The binder covers a patch of Invasion protein B from Rhodobacterales made up of a helical stretch, neighbouring strands and the loops around them. This surface mixes exposed hydrophobic side chains with polar and charged ones.

The target sequence is: MTRRILNFALCMAVALSVPVTAEAWRAWNRHEVLPVSQGVWEVVNEVGSGAQDYWCAIGDFAIRQLRTQATQRIYIWRGVGPAVNRPGNKSVHFSLTPPPGVDTKPTVSLNVKHVGDNRNAMLARNHCTDRLGDRFFPFN

The starting design, a 64-residue minibinder with two helices joined by a loop, is: DFFDYVLRRLRRDFRYLRSLFKNPGDDSSKEQLKKDLKILFRQFRRLLRRFRRYLRDFFRRFFQ

Modelled complex:
């Protein structure tokens, strides 16, 4: 009799004790943002993702989820490669602090290949409207 | 509407520019600022292209 109640309580306790750590955050452009390590996040690709989509997503994440100031620098931690949290997908890794041992002189290039390249969160988020159609007015 | 979005976007970008000049910095900050401004102007040109397209579509609807 009590074993069924104990089993149910144990299942509930296990479910409640599972750490909620790496939940996906969805950016305005539907790209997922997930933690990779302390201070490093990945933006997972969608079909047809371009460089502007990765910048859009991380800028949106920094401003809306992390509540950074608009001037927060965002650095490329790793270029396009296998996603950590989504096997089979690609991702770009970003940080809010300079990656160690690399040149962080920023460029005007949009591409996400240069580890250490950076721009602020407001400029990154502004890329969210680079690919949107005429009738889309998503954000303030 | 789209016009309101453009105005709010421009106001936000102007506020951002003002904040950049409040904290001048060393030489690396000046190079960073130069690059940031170039990116912002590129984004501004894209916004203007969208606005021009919006106006063209708006007037086309009136003349059909």
């Amino acid at each position: 009799m009590t074993r069924r109640i104990l089993n149910f309580a144990l299942c509930m306790a296990v479910a409640l004790s599972v750490p909620v750590t790496a939940e996906a955050w969805r950016a305005w452009n539907r790209h997922e943002v997930l933690p990779v390590s302390q201070g490093v996040w990945e933006v997972v690709n969608e079909v047809g993702s371009g460089a502007q989509d990765y910048w859009c997503a991380i800028g949106d994440f920094a401003i809306r989820q992390l509540r950074t100031q608009a001037t927060q620098r965002i650095y490329i931690w790793r270029g396009v490669g296998p996603a950590v949290n989504r096997p089979g997908n690609k991702s770009v890794h970003f940080s809010l602090t300079p990656p160690p041992g690399v040149d962080t002189k920023p460029t005007v290039s949009l591409n996400v290949k240069h580890v250490g390249d950076n721009r602020n969160a407001m400029l990154a988020r502004n890329h969210c409207t680079d690919r949107l159609g005429d009738r889309f007015f998503p954000f303030n | 509407d789209f016009f309101d979005y453009v105005l709010r976007r421009l106001r936000r970008d102007f506020r951002y520019l003002r904040s950049l000049f409040k904290n001048p910095g060393d030489d690396s900050s000046k190079e960073q600022l130069k690059k940031d401004l170039k990116i912002l102007f590129r984004q501004f040109r894209r916004l203007l292209r969208r606005f021009r397209r919006y106006l063209r579509d708006f007037f086309r609807r009136f003349f059909q």

Every structure and outcome here is a computed prediction, and none has been measured in the laboratory. Each trial alters the running best, which is replaced only when a variant is predicted to do better.

## Trial 1: Position 50

Predicted affinity after changing arginine 50 to lysine stands above that of the starting design. On the binder's second helix, Arg50 only grazes the target's Thr129, Leu132, Asp134 and Phe136, whereas Lys50 rests against the target's Asp130. Both side chains are positive, so the slimmer lysine may simply fit this acidic stretch better. The substitution is carried forward.

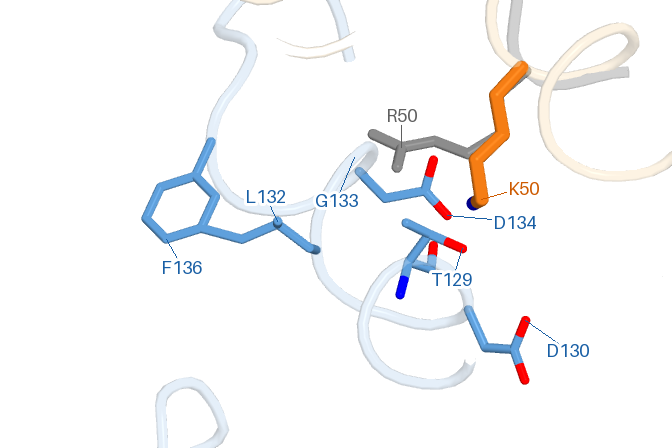
Arginine 50 to lysine near target Asp130, Leu132 and Asp134, with the old side chain in gray, the new one in orange and target residues in blue. In every panel, a dashed line is a polar contact in that particular model; the text goes by what most predictions agree on, which may be fewer bonds.

## Trial 2: Positions 32 and 61

For this binder, changing glutamine 32 to tyrosine and arginine 61 to leucine, both in the second helix, is predicted to hinder binding. Tyr32 keeps glutamine's contacts with the target's Arg73 and Pro106 and adds hydrogen bonding to its Thr104. Position 61 has no lasting contact with the target in either form. These contacts do not explain the loss, and neither substitution is kept.

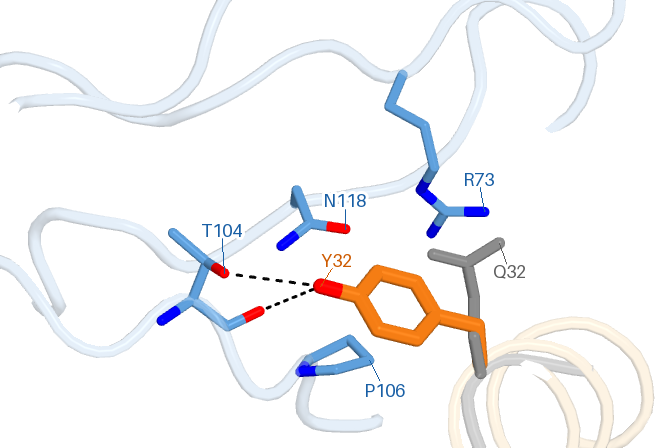
Glutamine 32 to tyrosine beside target Arg73, Thr104 and Pro106.

## Trial 3: Positions 36 and 50

With aspartate 36 changed to tyrosine and lysine 50 back to arginine, the modelled interaction is severely undermined. Asp36, in the second helix, forms a salt bridge with the target's Arg73 and leans on its Leu123, while Lys50 meets target Asp130. The variant cannot be placed reliably on the target, so its contacts are unknown. Losing the salt bridge is a plausible cause, although the reversal at position 50 may contribute. Both substitutions are dropped.

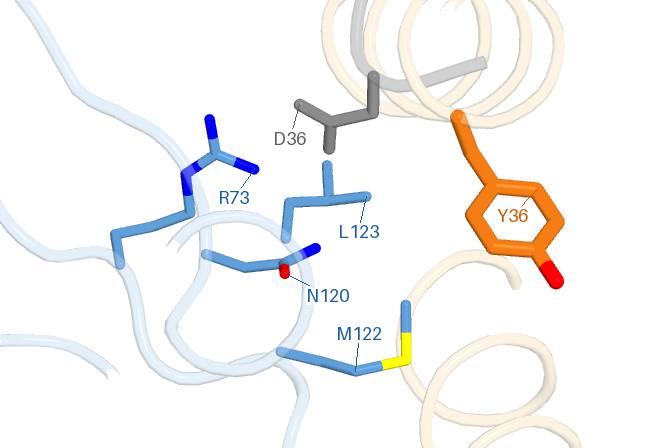
Aspartate 36 to tyrosine, overlaid on the earlier design's pose, with target Arg73 and Leu123.

## Trial 4: Positions 34 and 35

Given lysine 34 to proline and lysine 35 to threonine, the model would expect improved binding. Neither residue at position 34 engages the target. Next to it in the second helix, Thr35 lies along the target's Pro106, Thr107 and Val108 as Lys35 does, but lacks lysine's hydrogen bond to the Pro106 backbone. The binder's Tyr5 and Tyr16 also lose packing against target Leu132 and Asn120, respectively.

The contacts offer no clear reason for the gain. A compact, uncharged threonine may suit this target loop, or proline may reshape the early part of the helix, but the effects cannot be separated. Both substitutions join the running best.

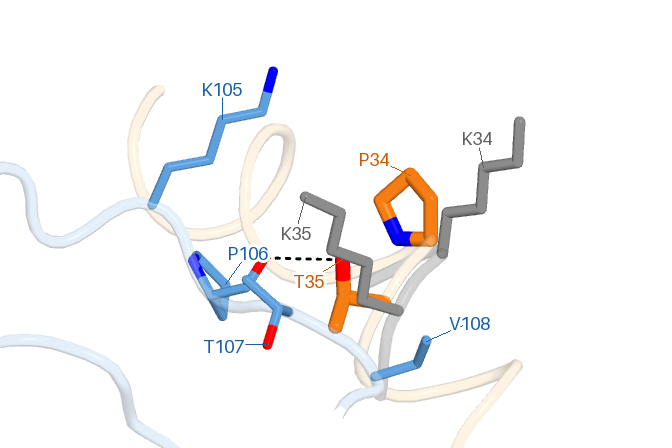
Lysine 34 to proline and lysine 35 to threonine beside target Lys105, Pro106, Thr107 and Val108.

## Trial 5: Positions 9 and 50

After changing arginine 9 to serine and lysine 50 to asparagine, predicted affinity stands far below that of the running best. Arg9, in the first helix, hydrogen-bonds to the target's Asn126 and Thr129, while Ser9 scarcely reaches Thr129. Lys50 by now hydrogen-bonds to the backbone of target Asp130 and Leu132, and Asn50 trades this for contact with target Phe137. Each substitution removes both length and positive charge, so either could be responsible. Neither is retained.

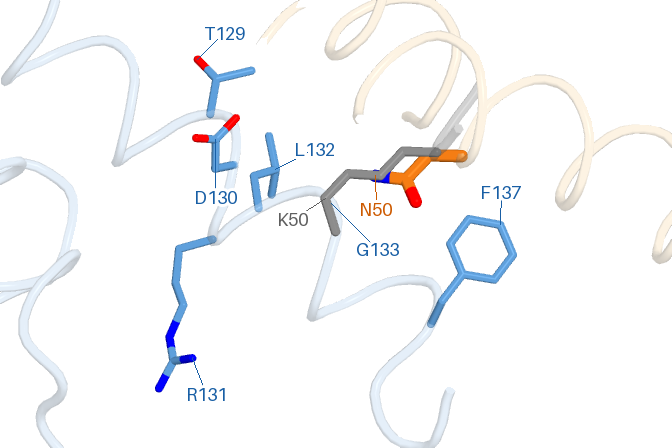
Lysine 50 to asparagine with target Asp130, Leu132 and Phe137.

## Trial 6: Position 12

For this binder, arginine 12 to glycine is predicted to be roughly neutral for binding. Either residue at this first-helix position only brushes the target's Met122, which suggests that the side chain has little to lose at the interface. The running best keeps Arg12.

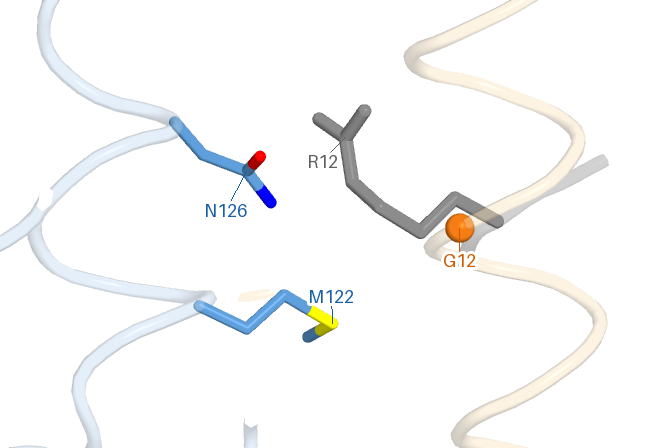
Arginine 12 to glycine near target Met122 and Asn126.

## Trial 7: Position 5

Due to the change of tyrosine 5 to aspartate, the computed interaction is reinforced. Tyr5, early in the first helix, sits against the target's Thr129, whereas Asp5 touches its Leu132. The binder's Arg9 now packs against Thr129, and its Lys50 gains a salt bridge with target Asp134. Removing the ring may make room for Arg9, and a negative charge one helical turn away could help hold that arginine in place. Asp5 is carried forward.

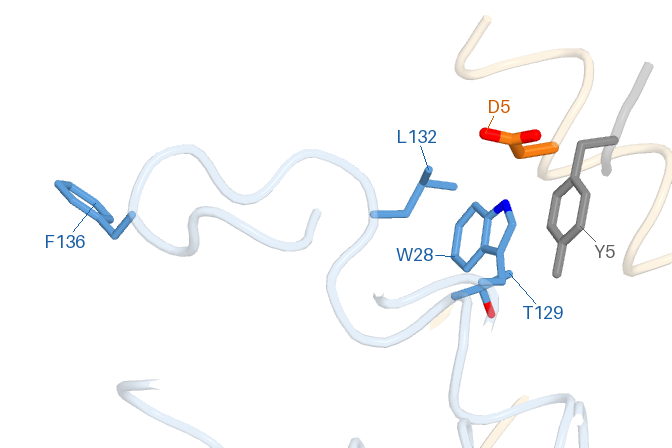
Tyrosine 5 to aspartate with target Trp28, Thr129 and Leu132.

## Trial 8: Position 57

Given aspartate 57 to glutamate, the model would expect essentially unaltered binding. Asp57, late in the second helix, makes no persistent contact, while the longer Glu57 reaches the target's Phe137. The binder's Arg53 and Tyr54 also pick up contacts with target Phe137 and Phe136, respectively. Extra contact at this edge appears to be worth little, and Asp57 stays.

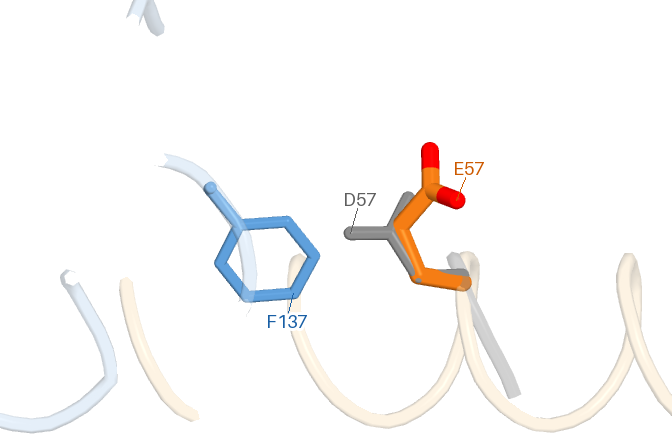
Aspartate 57 to glutamate beside target Phe137.

## Trial 9: Position 9

Predicted affinity after changing arginine 9 to lysine falls far below that of the running best. Lys9 still lies against the target's Asn126 and Thr129, but arginine's hydrogen bonds to Thr129 and the Asn126 backbone are gone. The binder's Lys50 also loses its hold on target Leu132. Since the charge is unchanged, the likely requirement is arginine's flat guanidinium group, which can donate hydrogen bonds in several directions at once. Arg9 remains.

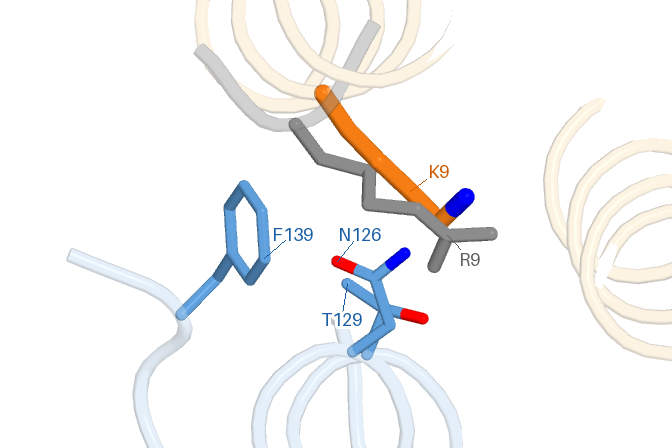
Arginine 9 to lysine with target Asn126 and Thr129.

## Trial 10: Positions 5 and 16

For this binder, changing aspartate 5 back to tyrosine and tyrosine 16 to asparagine is predicted to hinder binding greatly. Position 5 exchanges contact with the target's Leu132 for its Trp28 and Thr129, and the binder's Arg9 stops packing against Thr129. Farther along the first helix, Asn16 still touches target Met122 but lacks tyrosine's hydrogen bond to target Asn120. This trial alone cannot divide the loss between the substitutions, and both are discarded.

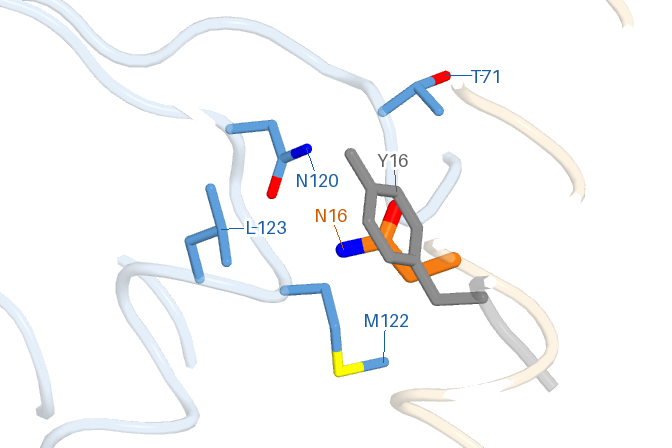
Tyrosine 16 to asparagine among target Thr71, Asn120, Met122 and Leu123.

## Trial 11: Position 43

With glutamine 43 changed to arginine, the modelled interaction is badly undermined. From the middle of the second helix, Gln43 hydrogen-bonds to the target's Asn126, His127 and Leu123 backbone. The arginine variant has no dependable predicted placement. Glutamine's amide both donates and accepts hydrogen bonds, so a longer, charged side chain that only donates them probably cannot satisfy the same site. Gln43 is retained.

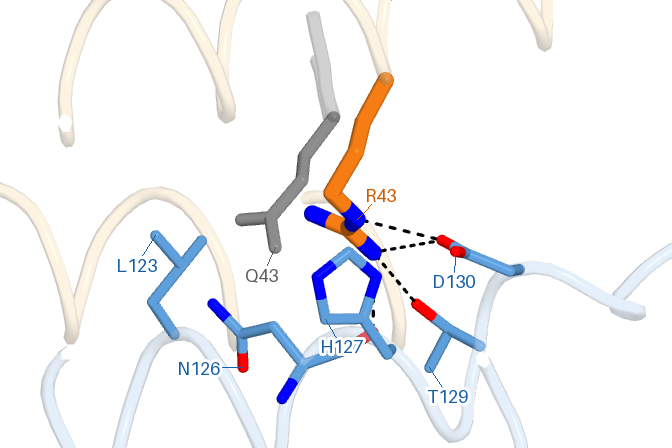
Glutamine 43 to arginine with target Leu123, Asn126 and His127.

## Trial 12: Position 16

Given tyrosine 16 to asparagine on its own, the model would expect sharply diminished binding. Contact with the target's Met122 again survives while the hydrogen bond to its Asn120 disappears, and the binder's Phe2, Asp5 and Arg9 lose packing contacts too. This substitution is therefore enough for a large predicted loss like that in trial 10. Asparagine can form hydrogen bonds, but it probably lacks the reach needed here. Tyr16 stays.

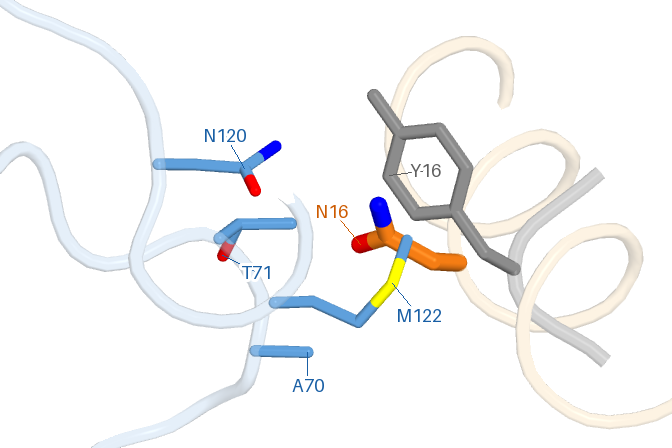
Tyrosine 16 to asparagine near target Ala70, Thr71, Asn120 and Met122.

## Trial 13: Position 33

Computed affinity after changing leucine 33 to phenylalanine stands below that of the running best. Neither side chain at this second-helix position makes steady contact with the target, yet the first helix's contacts change. The binder's Arg12 and Tyr16 gain target Phe139 and Thr71, respectively, while its Phe2, Asp5 and Arg9 lose packing around target Leu132 and Thr129. The effect seems indirect, perhaps through the way the two helices fit together. Leu33 is kept.

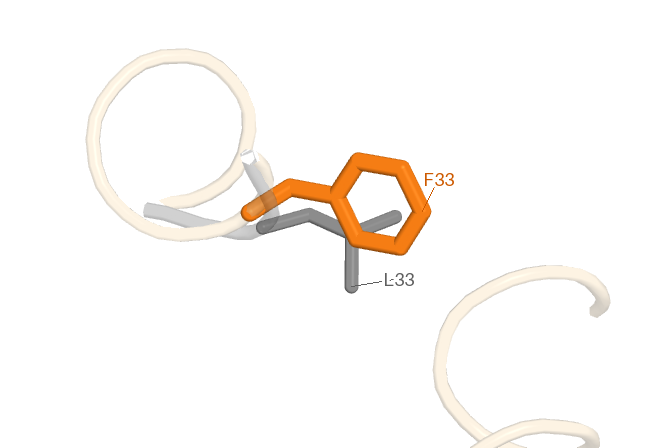
Leucine 33 to phenylalanine, with no target residue near enough to be drawn.

## Trial 14: Positions 5 and 23

For this binder, aspartate 5 to tyrosine together with asparagine 23 to serine is expected to hinder binding. Position 5 moves from the target's Leu132 to its Thr129, and the binder's Lys50 loses the salt bridge with target Asp134. Position 23, in the connecting loop, has no stable target contact either way. The result fits a reversal of trial 7, although an effect of the serine cannot be excluded. The running best is unchanged.

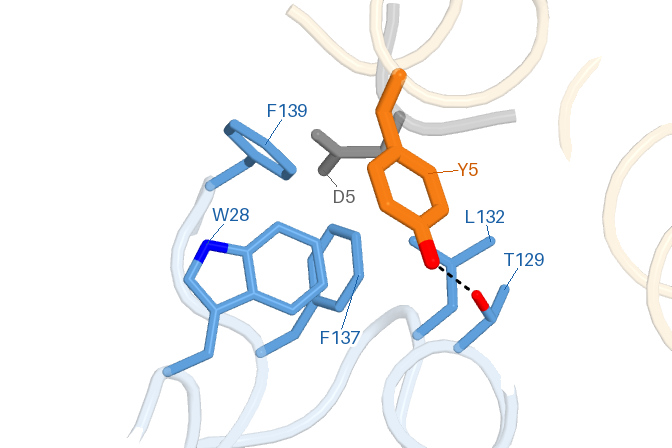
Aspartate 5 to tyrosine with target Trp28, Thr129 and Leu132.

## Trial 15: Position 13

Due to the change of aspartate 13 to tyrosine, the predicted interaction is greatly weakened. Asp13, in the first helix, hydrogen-bonds to the target's Asn126, whereas Tyr13 only skims that residue and target Met122. The binder shifts on the target, and its Arg9 loses packing against Asn126 and the hydrogen bond to target Thr129. The bulky ring probably cannot fit where the short carboxylate does, disturbing its neighbours as well. Asp13 remains.

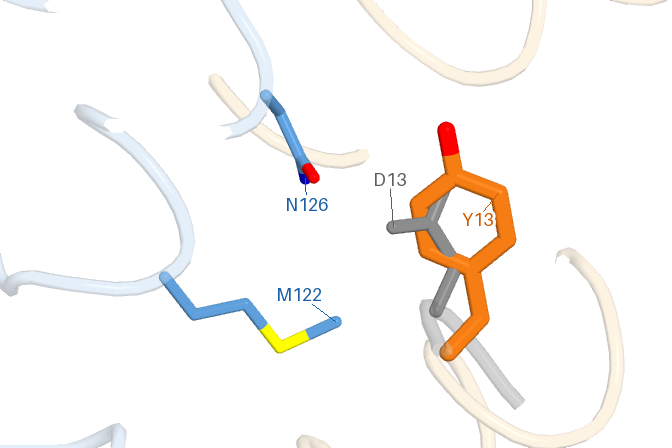
Aspartate 13 to tyrosine beside target Met122 and Asn126.

## Trial 16: Position 2

Given phenylalanine 2 to tyrosine, the model would expect binding to stay about the same. At the start of the first helix, both rings rest on the target's Leu132, and tyrosine also touches its Gly133. The added hydroxyl seems to be tolerated without benefit, so Phe2 stays.

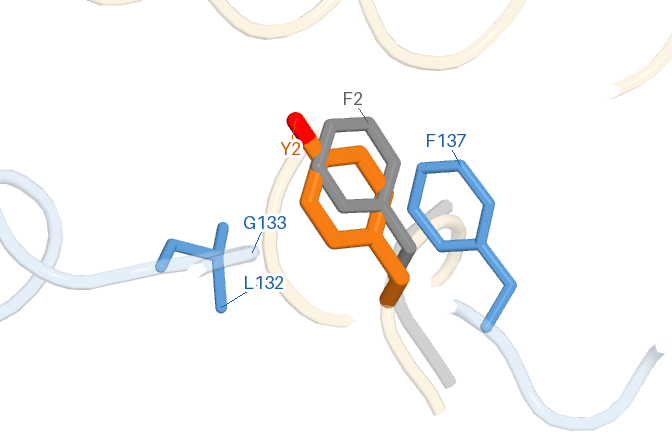
Phenylalanine 2 to tyrosine near target Leu132 and Gly133.

## Trial 17: Position 36

Predicted affinity after changing aspartate 36 to tryptophan lies far below that of the running best. Tryptophan cannot reproduce aspartate's salt bridge with the target's Arg73, and it needs much more room beside target Leu123. As with the tyrosine variant in trial 3, no trustworthy bound arrangement emerges. Here position 36 alone is responsible, though lost charge and added bulk cannot be told apart. Asp36 is retained.

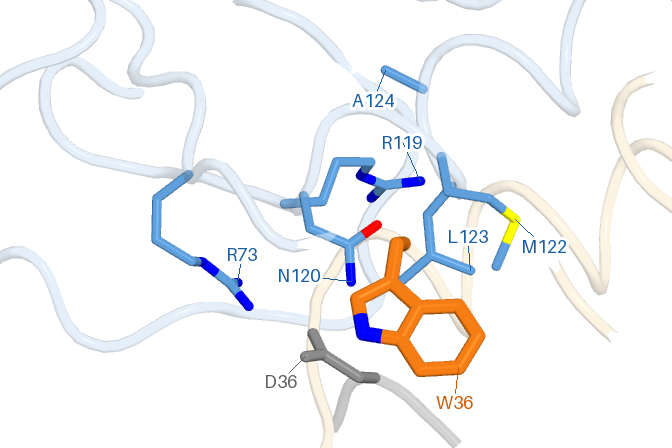
Aspartate 36 to tryptophan, overlaid on the earlier design's pose, with target Arg73, Arg119 and Leu123.

## Trial 18: Positions 2 and 5

For this binder, changing phenylalanine 2 to tyrosine and aspartate 5 to tyrosine is predicted to hinder binding. Position 2 loses contact with the target's Leu132. Tyr5 still touches Leu132 and adds packing and a hydrogen bond with target Thr129, but the binder's Arg9 no longer packs against Thr129, and its Lys50 loses the hydrogen bond to the Leu132 backbone. Trials 7 and 16 point to Tyr5 as the likelier cause, perhaps because it competes with Arg9 for space. Neither substitution is kept.

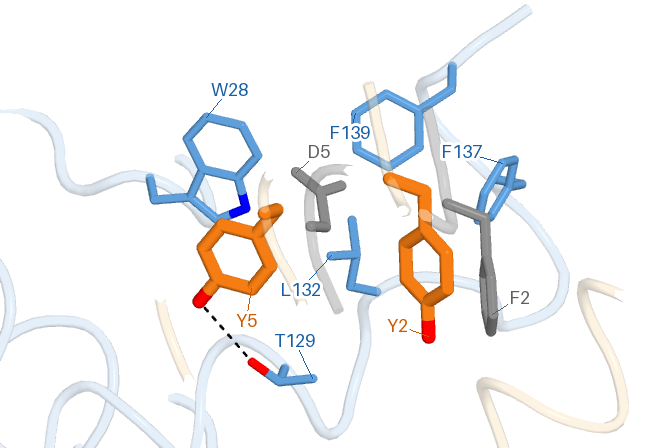
Phenylalanine 2 to tyrosine and aspartate 5 to tyrosine with target Trp28, Thr129 and Leu132.

## What the predictions favor

The best design overall comes from trial 7 and is predicted to bind far better than the start. It carries tyrosine 5 to aspartate, lysine 34 to proline, lysine 35 to threonine and arginine 50 to lysine, and its interface is modelled with confidence.

Its sequence is: DFFDDVLRRLRRDFRYLRSLFKNPGDDSSKEQLPTDLKILFRQFRRLLRKFRRYLRDFFRRFFQ

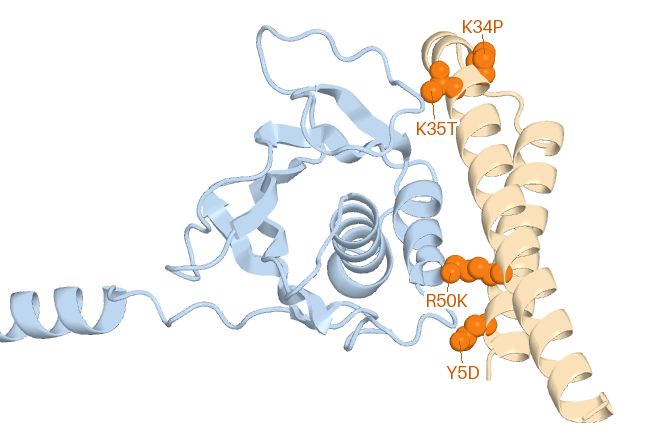
The whole final complex, with the target in pale blue, the binder in pale orange and the side chains that differ from the start as orange spheres.

The predictions favor closely matched polar side chains around the target's Asn126: arginine at binder position 9, aspartate at 13 and glutamine at 43. They also favor aspartate at 36 to pair with target Arg73, and tyrosine at 16 to reach target Asn120. The binder's Ile39 and Leu40 supply hydrophobic contact with target Leu123, although no trial tests them.

Toward one end of the interface, the preferred residues are lysine at 50, against target Asp130, Leu132 and Asp134, and a small, acidic aspartate at 5. Toward the other, proline at 34 and threonine at 35 are favored as a pair. Positions 2, 12 and 57 tolerate the single substitutions tried without gaining from them.

The predictions argue against aromatic rings at 5, 13, 33 and 36, a short side chain at 16, arginine at 43, and even the seemingly conservative lysine at 9. On this surface they favor preserving the central hydrogen bonds and salt bridge over collecting extra contacts at the edges.